# Changing a nanobody against an Fe-S metabolism associated domain-containing protein

The target is an Fe-S metabolism associated domain-containing protein, or one domain of it: MGGMTDQPAPMPVLADLQEEYEFLDADDRYRLLIDLGRGLEDMPDALKTDTTLVRGCSAAVWVYPTVLDDGRLHFLADSNAAITKGIIALVLLTVQDRAPAEIGATDIEGALAPFDLKNQLSSNRTQGIPNMIALIRETAARYA

The starting nanobody, numbered sequentially along its chain: EVQLVESGGGLVQAGGSLRLSCVASGIIDGYRLMAWYRQPPGNERDWVATIGSTRTYYADSVKGRFTVSRDNAKNTLYLQMNSLEPEDTATYYCWDKRSNIWGQGTLVTVSS

Predicted complex (target, then binder):
Amino acid sequence: MGGMTDQPAPMPVLADLQEEYEFLDADDRYRLLIDLGRGLEDMPDALKTDTTLVRGCSAAVWVYPTVLDDGRLHFLADSNAAITKGIIALVLLTVQDRAPAEIGATDIEGALAPFDLKNQLSSNRTQGIPNMIALIRETAARYA
Amino acid sequence: EVQLVESGGGLVQAGGSLRLSCVASGIIDGYRLMAWYRQPPGNERDWVATIGSTRTYYADSVKGRFTVSRDNAKNTLYLQMNSLEPEDTATYYCWDKRSNIWGQGTLVTVSS
Repeated sequence: MGGMTDQPAPMPVLADLQEEYEFLDADDRYRLLIDLGRGLEDMPDALKTDTTLVRGCSAAVWVYPTVLDDGRLHFLADSNAAITKGIIALVLLTVQDRAPAEIGATDIEGALAPFDLKNQLSSNRTQGIPNMIALIRETAARYA
Repeated sequence: EVQLVESGGGLVQAGGSLRLSCVASGIIDGYRLMAWYRQPPGNERDWVATIGSTRTYYADSVKGRFTVSRDNAKNTLYLQMNSLEPEDTATYYCWDKRSNIWGQGTLVTVSS
């Protein structure tokens, strides 16, 4: 019954999530990731294609870039697995709504390192993360 | 700099309720991990409840009786304590993880 709160439903920043994650045991860390995935922005089914599919993921993962009026990138992404949606949400917090040059300069792996995903989760849940990051970087380079 | 000030402690009979407040000064975003701890007389400080960015967490001894919440507009953390028991008697402290700052505490005494 714990876990639900009276708090407003705002979007946390990565540093806030890192603090909470560090406090938690393994089971609660998993639940936190599930909850993050539930907050992931809806991706229209029409965008879930062979072209937007990220290779190397055991679950299906789709990523699609959009461009905001000021040139910043806004990614839509989804997965058919709840825990993978949480991983996607973490990755997107490192790059979402940033200019292509800013994304290219971001140490995405360093920002994710404190979450220790490979040790926290099975290898089949995390083996696709490098491909997702590479796709995001390639996308940012094309729009730069 | 973060400063934390607890209030709302007092004497209450078993079965009663109290709401503790912890007012934070300085700029604290509403997603920071903050917690309530308590120190029973002659004992070590024990964890009570934590509020994180999306979830709340409770020690087994207080689950179902205590609720942690916050009002970001007032920079205030709350602890609603219901169905109080004499073993809840303690000085209650508010804690902010990022700054590692503690409040001065507020005494709760639960009489049988």

Every structure and binding effect described here is computed, not measured.

1. Problem: In CDR2 of the binder, Ile51 makes no lasting contact with the target. Is I51T predicted to make the nanobody a weaker binder?

Solution: Yes, weaker, and the model can no longer place it reliably. The contacts don't explain this, though isoleucine here often faces the nanobody's core, so a smaller, polar threonine may support the loop poorly. The starting design remains the parent sequence, on which the next change is made.

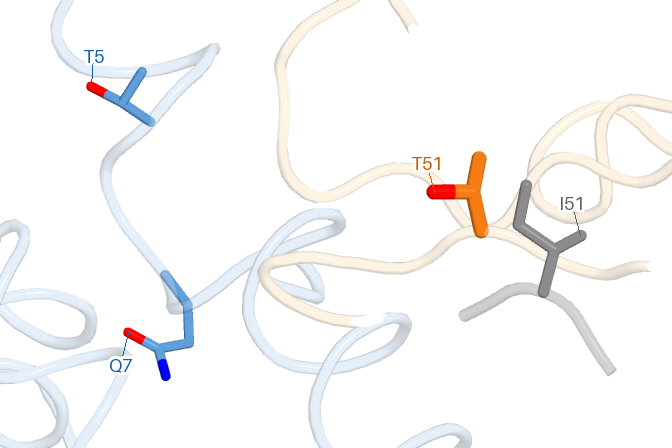
I51T near the target's Thr5 and Gln7, with the old side chain in gray, the new one in orange and target residues in blue. Throughout, dashed lines are the polar contacts of just the one model drawn; the text goes by what most predictions agree on, which may be fewer bonds.

2. Problem: The binder's Leu33, in CDR1, rests against the target's Glu19, Glu20 and Phe23, while Thr56 in CDR2 has no consistent partner. Is the L33W/T56Y variant expected to bind less well than the parent sequence?

Solution: Yes, far less well, and no trustworthy complex emerges. Tryptophan may be too large for the space leucine fills, but this step cannot separate the two changes. Both are dropped.

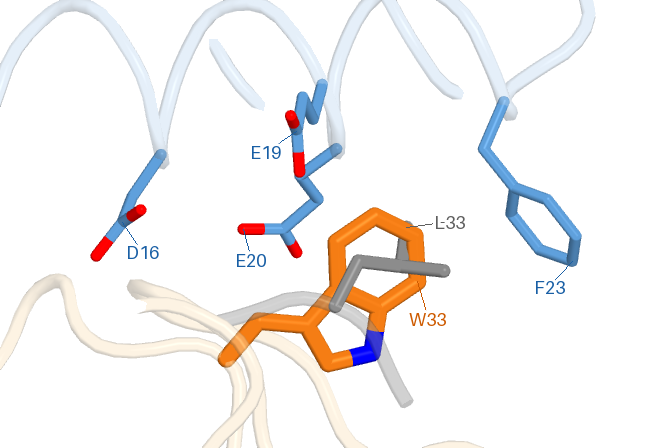
L33W with the target's Asp16, Glu19, Glu20 and Phe23.

3. Problem: Ser53 in CDR2 hydrogen bonds to the target's Glu20 through both backbone and side chain. I'm deciding whether to order the S53T variant. Is it predicted to bind better or worse than the parent sequence?

Solution: Better. Thr53 keeps both bonds and also nestles against the target's Pro12, Asp16 and Leu17, so its extra methyl group probably fills spare room. Nearby, the binder's Tyr31 trades packing against Asp16 for a backbone hydrogen bond, Asp29 no longer sits near that like charge, and Thr54 loses its backbone bond to Glu20. S53T joins the parent sequence.

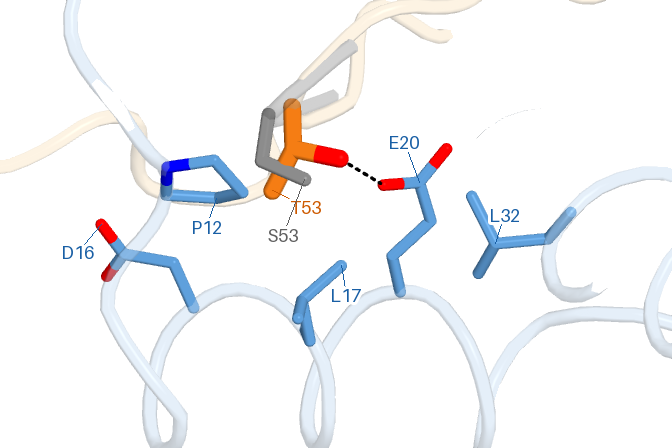
S53T with the target's Pro12, Asp16, Leu17 and Glu20.

4. Problem: The binder's Thr53 now has those three packing partners and two bonds to the target's Glu20. True or false: the T53A variant would outperform the parent sequence in predicted binding.

Solution: False, the two would roughly tie. Ala53 retains only the Asp16 contact and the backbone bond to Glu20. However, the binder's Thr54 and Arg55 form new hydrogen bonds to Glu20, which may make up for the missing hydroxyl. Thr53 stays.

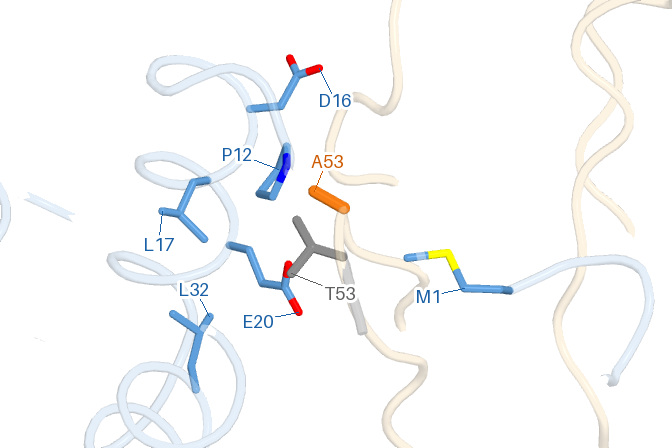
T53A with the target's Pro12, Asp16, Leu17 and Glu20.

5. Problem: In CDR2, Gly52 just grazes the target's Glu20, while Tyr57 hydrogen bonds to it and lies against Glu20, Leu24 and Asp28. Does G52F/Y57A strengthen or weaken the modelled complex?

Solution: It weakens it greatly, leaving the binding position uncertain. Phenylalanine may crowd a tight spot, and alanine cannot supply tyrosine's ring or hydroxyl. Either could be responsible, and neither is kept.

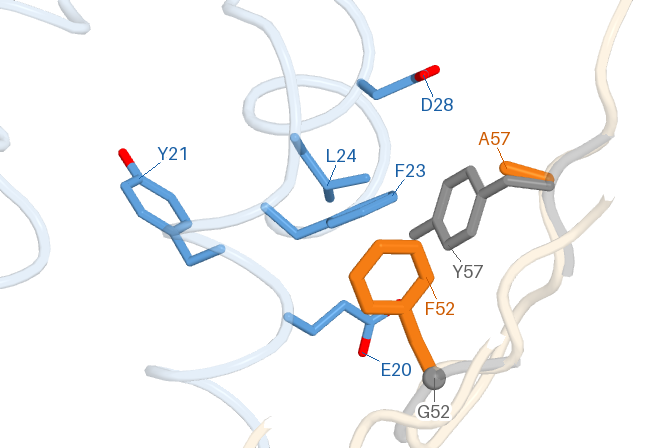
G52F/Y57A laid onto the parent sequence's pose, with the target's Glu20, Phe23, Leu24 and Asp28.

6. Problem: The binder's Leu33 touches the target's Glu19, Glu20 and Phe23, and its backbone now hydrogen bonds to Glu19. Does L33K make for a weaker binder in the prediction?

Solution: Yes, much weaker, with no dependable placement. Despite the two glutamates nearby, this site seems to need leucine's compact, nonpolar shape beside Phe23 more than a positive charge. Leu33 stays.

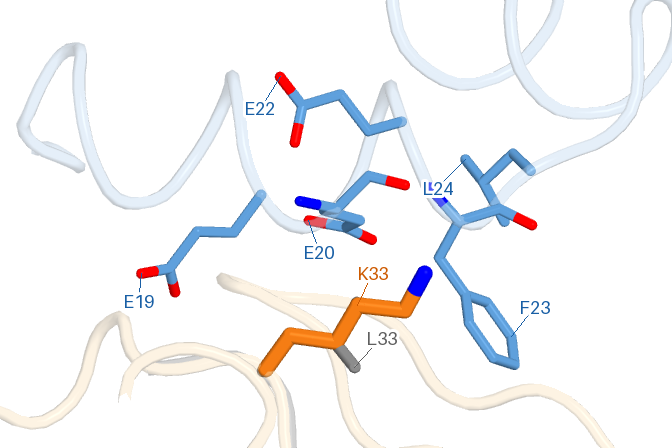
L33K laid onto the parent sequence's pose, with the target's Glu19, Glu20 and Phe23.

7. Problem: Lys97 in CDR3 leans on the target's Glu19 and forms a salt bridge with Glu22. Is the K97N variant computed to bind less well than the parent sequence?

Solution: Yes, less well. Asn97 hydrogen bonds to Glu19, but the salt bridge goes, as do backbone bonds from the binder's Tyr31 and Leu33. Its Arg55 gains packing against the target's Arg31 and Asp35, evidently too little to compensate. A long, positive side chain probably suits this acidic patch better, and Lys97 is retained.

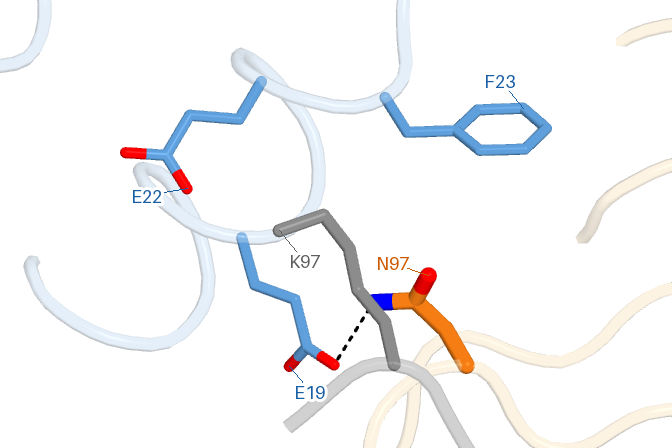
K97N with the target's Glu19, Glu22 and Phe23.

8. Problem: In CDR1, Tyr31 contacts the target's Pro10 and makes a backbone hydrogen bond to Asp16, while Arg32 only brushes Asp16 and Glu19. If I order the Y31V/R32N variant, should I expect better or worse binding than from the parent sequence?

Solution: Worse; predicted binding drops. Asn32 hydrogen bonds to Glu19 and the backbone of Asp16, but Val31 has no stable contact. The binder's Leu33 also loses Glu19, and Lys97 loses its salt bridge. The missing ring or the missing charge could be to blame, and both changes are discarded.

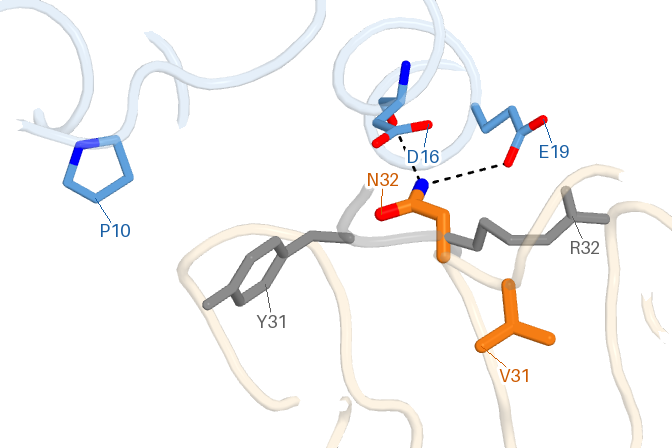
Y31V/R32N with the target's Pro10, Asp16 and Glu19.

9. Problem: Thr50 in CDR2 sits against the target's Phe23. True or false: the T50N variant is predicted to outperform the parent sequence.

Solution: False, it would fall far behind. Asn50 still touches Phe23, but the binder's Leu33 stops packing against Glu19 and Lys97 loses its bridge to Glu22. A polar amide may be a poorer neighbour for the ring than threonine's methyl group, unsettling the contacts around it. Thr50 stays.

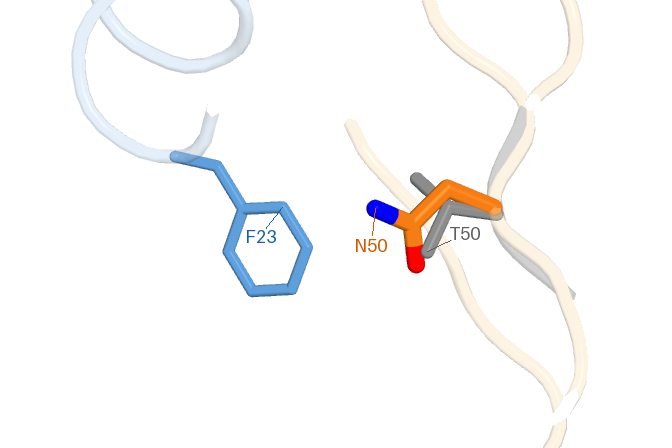
T50N with the target's Phe23.

10. Problem: The binder's Arg32 has only glancing contact with the target's Asp16 and Glu19. Does R32K strengthen or weaken the predicted complex?

Solution: It weakens it sharply, although the charge is preserved. Lys32 settles against Asp16, while the binder's Tyr31 and Leu33 lose their backbone bonds to the target. Arginine may help hold CDR1 in shape, but the contacts don't fully account for so large a drop. The change is dropped.

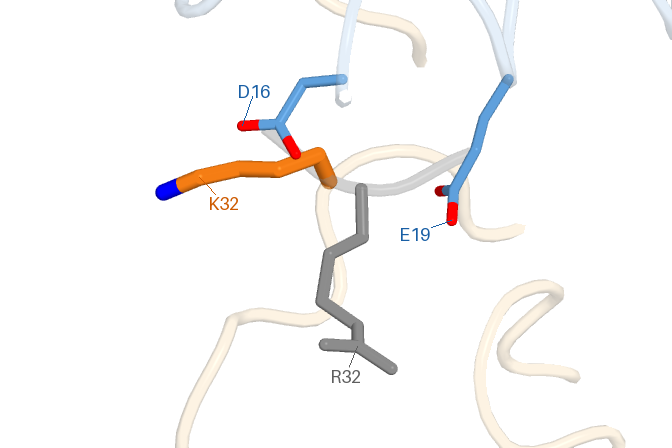
R32K with the target's Asp16 and Glu19.

11. Problem: The binder's Tyr57 spans the target's Glu20, Leu24 and Asp28, hydrogen bonding to Glu20. Is Y57L expected to make the nanobody a weaker binder?

Solution: Yes, far weaker, and the model finds no convincing arrangement. Leucine is nonpolar but has neither the flat ring nor the hydroxyl, which suggests that hydrophobicity alone is not enough here. Tyr57 stays.

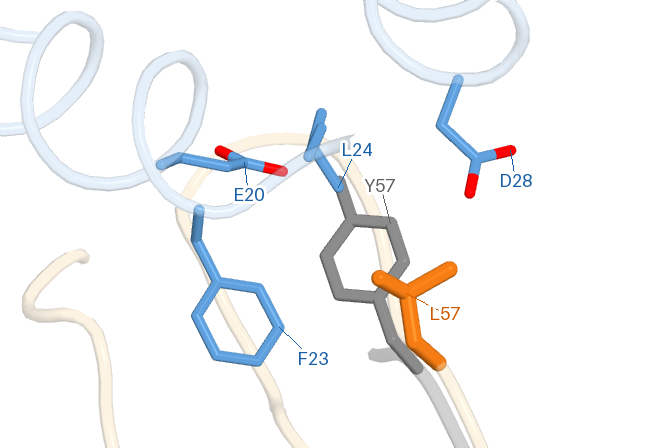
Y57L with the target's Glu20, Phe23, Leu24 and Asp28.

12. Problem: The binder's Leu33 fits among the target's Glu19, Glu20 and Phe23, with a backbone bond to Glu19. Does the L33M variant bind less well than the parent sequence in the model?

Solution: Yes, much less well. Met33 reaches Glu20 and Phe23 but loses Glu19, and the binder's Trp47 and Thr50 both lose Phe23. As methionine is also nonpolar, leucine's branched shape is probably what lets this cluster close around the ring. Leu33 is kept.

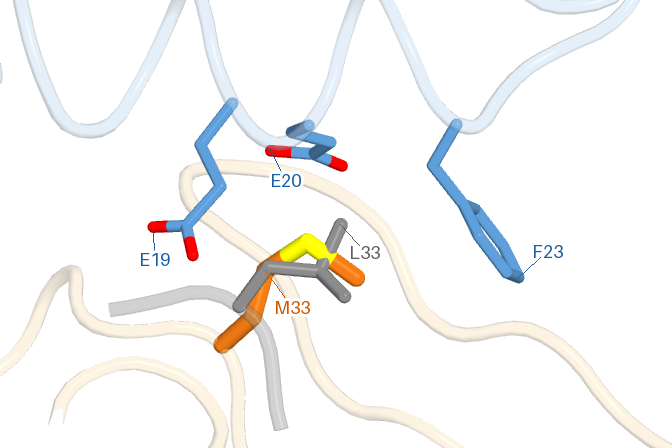
L33M with the target's Glu19, Glu20 and Phe23.

13. Problem: In CDR2, Thr54 skims the target's Glu20 and Leu32, while Arg55 lies against Leu32 and forms a salt bridge with Asp35. I'm weighing an order for T54R/R55L. Is its predicted binding better or worse than that of the parent sequence?

Solution: Better. Arg54 takes over the Asp35 salt bridge and reaches the target's Pro12, while Leu55 covers its Arg31, Leu32 and Asp35. The binder's Trp95 also comes against Phe23, though Tyr31 loses its backbone bond. The pair seems to preserve the charge match while adding nonpolar contact, but neither change can be credited alone. Both enter the parent sequence.

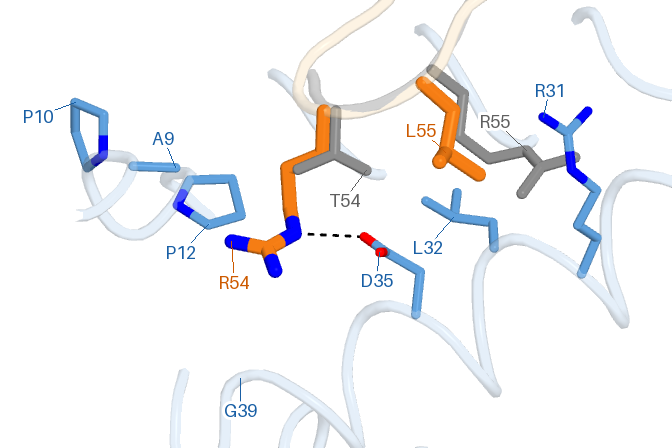
T54R/R55L with the target's Pro12, Arg31, Leu32 and Asp35.

14. Problem: The binder's Gly52 makes only faint contact with the target's Glu20. True or false: the G52N variant would beat the parent sequence in computed binding.

Solution: False, it would do far worse, and its position on the target becomes unreliable. There may be no room for a side chain, or the loop may need glycine's backbone freedom. Either would also fit the result with phenylalanine in step 5. Gly52 stays.

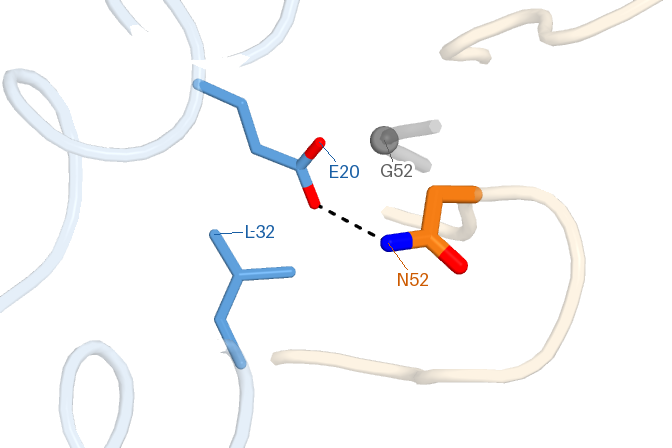
G52N with the target's Glu20 and Leu32.

15. Problem: The binder's Tyr31 now rests against the target's Pro10 and Asp16. Is Y31F predicted to strengthen or weaken the complex?

Solution: It strengthens it. Phe31 keeps only the Asp16 contact, and the binder's Arg98 stops packing against Glu19, so added contact is not the explanation. The binder's Asp29, back near the like-charged Asp16 since step 13, is no longer close to it, which may help. The hydroxyl appears dispensable, and Y31F is carried forward.

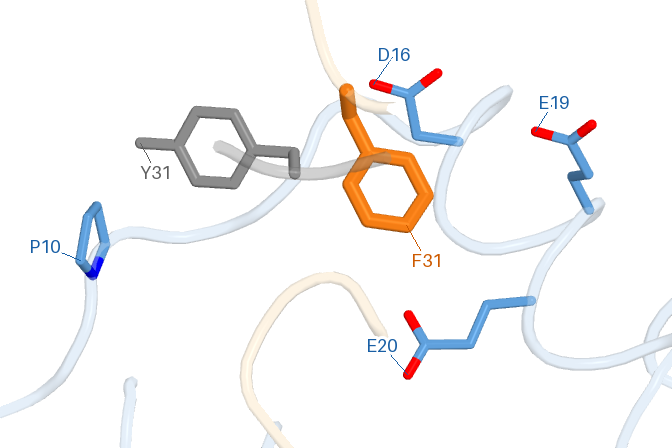
Y31F with the target's Pro10, Asp16, Glu19 and Glu20.

16. Problem: The binder's Leu55 lies across the target's Arg31, Leu32 and Asp35. Does L55Y make this a weaker binder, as modelled?

Solution: Yes, much weaker, with no credible docked structure. Arginine and leucine have both fitted here, so the likely trouble is tyrosine's broad, rigid ring against the target's helix. Leu55 stays.

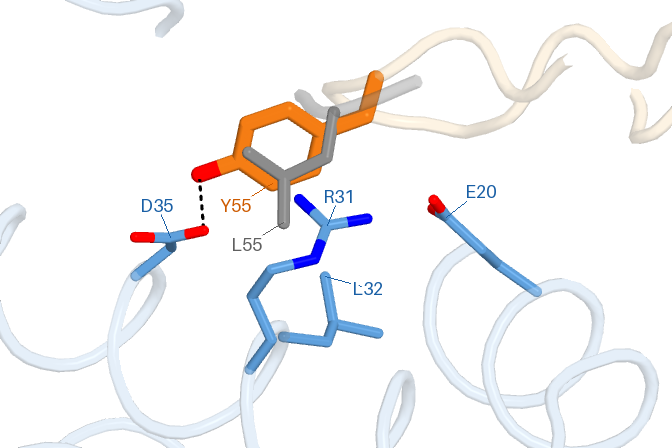
L55Y with the target's Arg31, Leu32 and Asp35.

17. Problem: The binder's Tyr57 still bonds to the target's Glu20 and lies along Glu20, Leu24 and Asp28. Is the Y57K variant predicted to bind less well than the parent sequence?

Solution: Yes, far less well. Lys57 forms a salt bridge with Asp28 but gives up the Glu20 bond and the packing, and the binder's Trp47 and Trp95 lose the target's Phe23. One exposed charge pair apparently cannot replace a ring and hydroxyl that help seat the nanobody. The change is discarded.

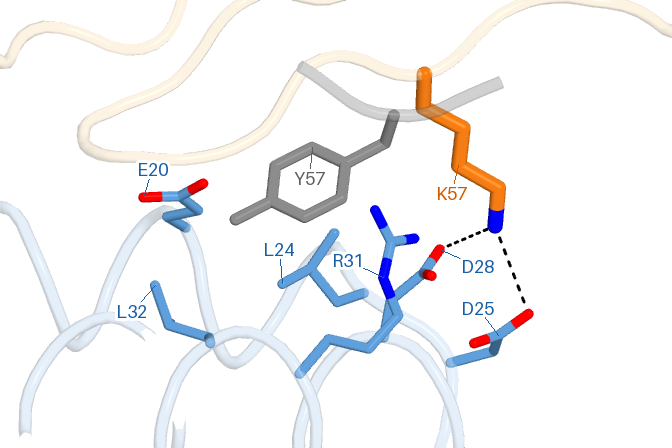
Y57K with the target's Glu20, Leu24 and Asp28.

The best design overall comes from step 15 and carries Y31F/S53T/T54R/R55L. It is predicted to bind far better than the starting nanobody, with a confidently modelled interface: EVQLVESGGGLVQAGGSLRLSCVASGIIDGFRLMAWYRQPPGNERDWVATIGTRLTYYADSVKGRFTVSRDNAKNTLYLQMNSLEPEDTATYYCWDKRSNIWGQGTLVTVSS

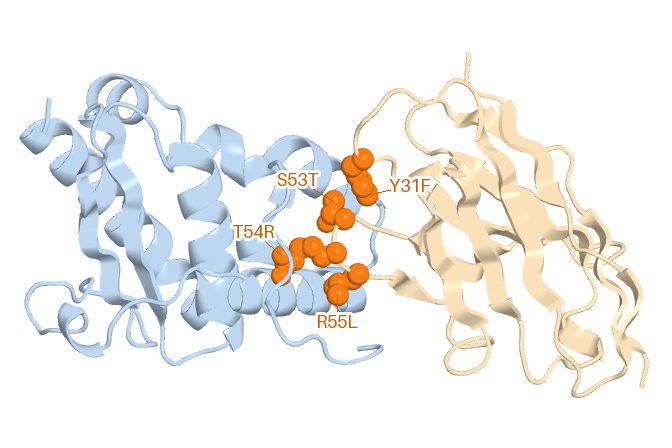
The final complex, with the target in pale blue, the binder in pale orange and the side chains that differ from the start as orange spheres.

Against this target's acidic, largely helical face, the predictions favor a close fit around Phe23 and Glu20. The binder's Leu33, Trp47, Thr50 and Trp95 surround Phe23, with leucine clearly preferred at 33 and threonine over asparagine at 50. Glu20 takes hydrogen bonds from the binder's Tyr57 and from a small residue at 53, where threonine and alanine do about equally well.

Farther out, the predictions favor the binder's Arg54 and Leu55 as a pair on the helix bearing the target's Leu32 and Asp35, and phenylalanine at 31 against the target's Asp16. Positive side chains suit CDR3, where Lys97 touches the target's Glu19 and Arg98 forms salt bridges with Asp16 and Glu19.

They argue against lysine at binder positions 33 and 57, despite the acids nearby, and against tyrosine at 55. They also favor leaving the binder's Arg32, Ile51 and Gly52 alone, since these appear to matter even though they make little or no contact with the target.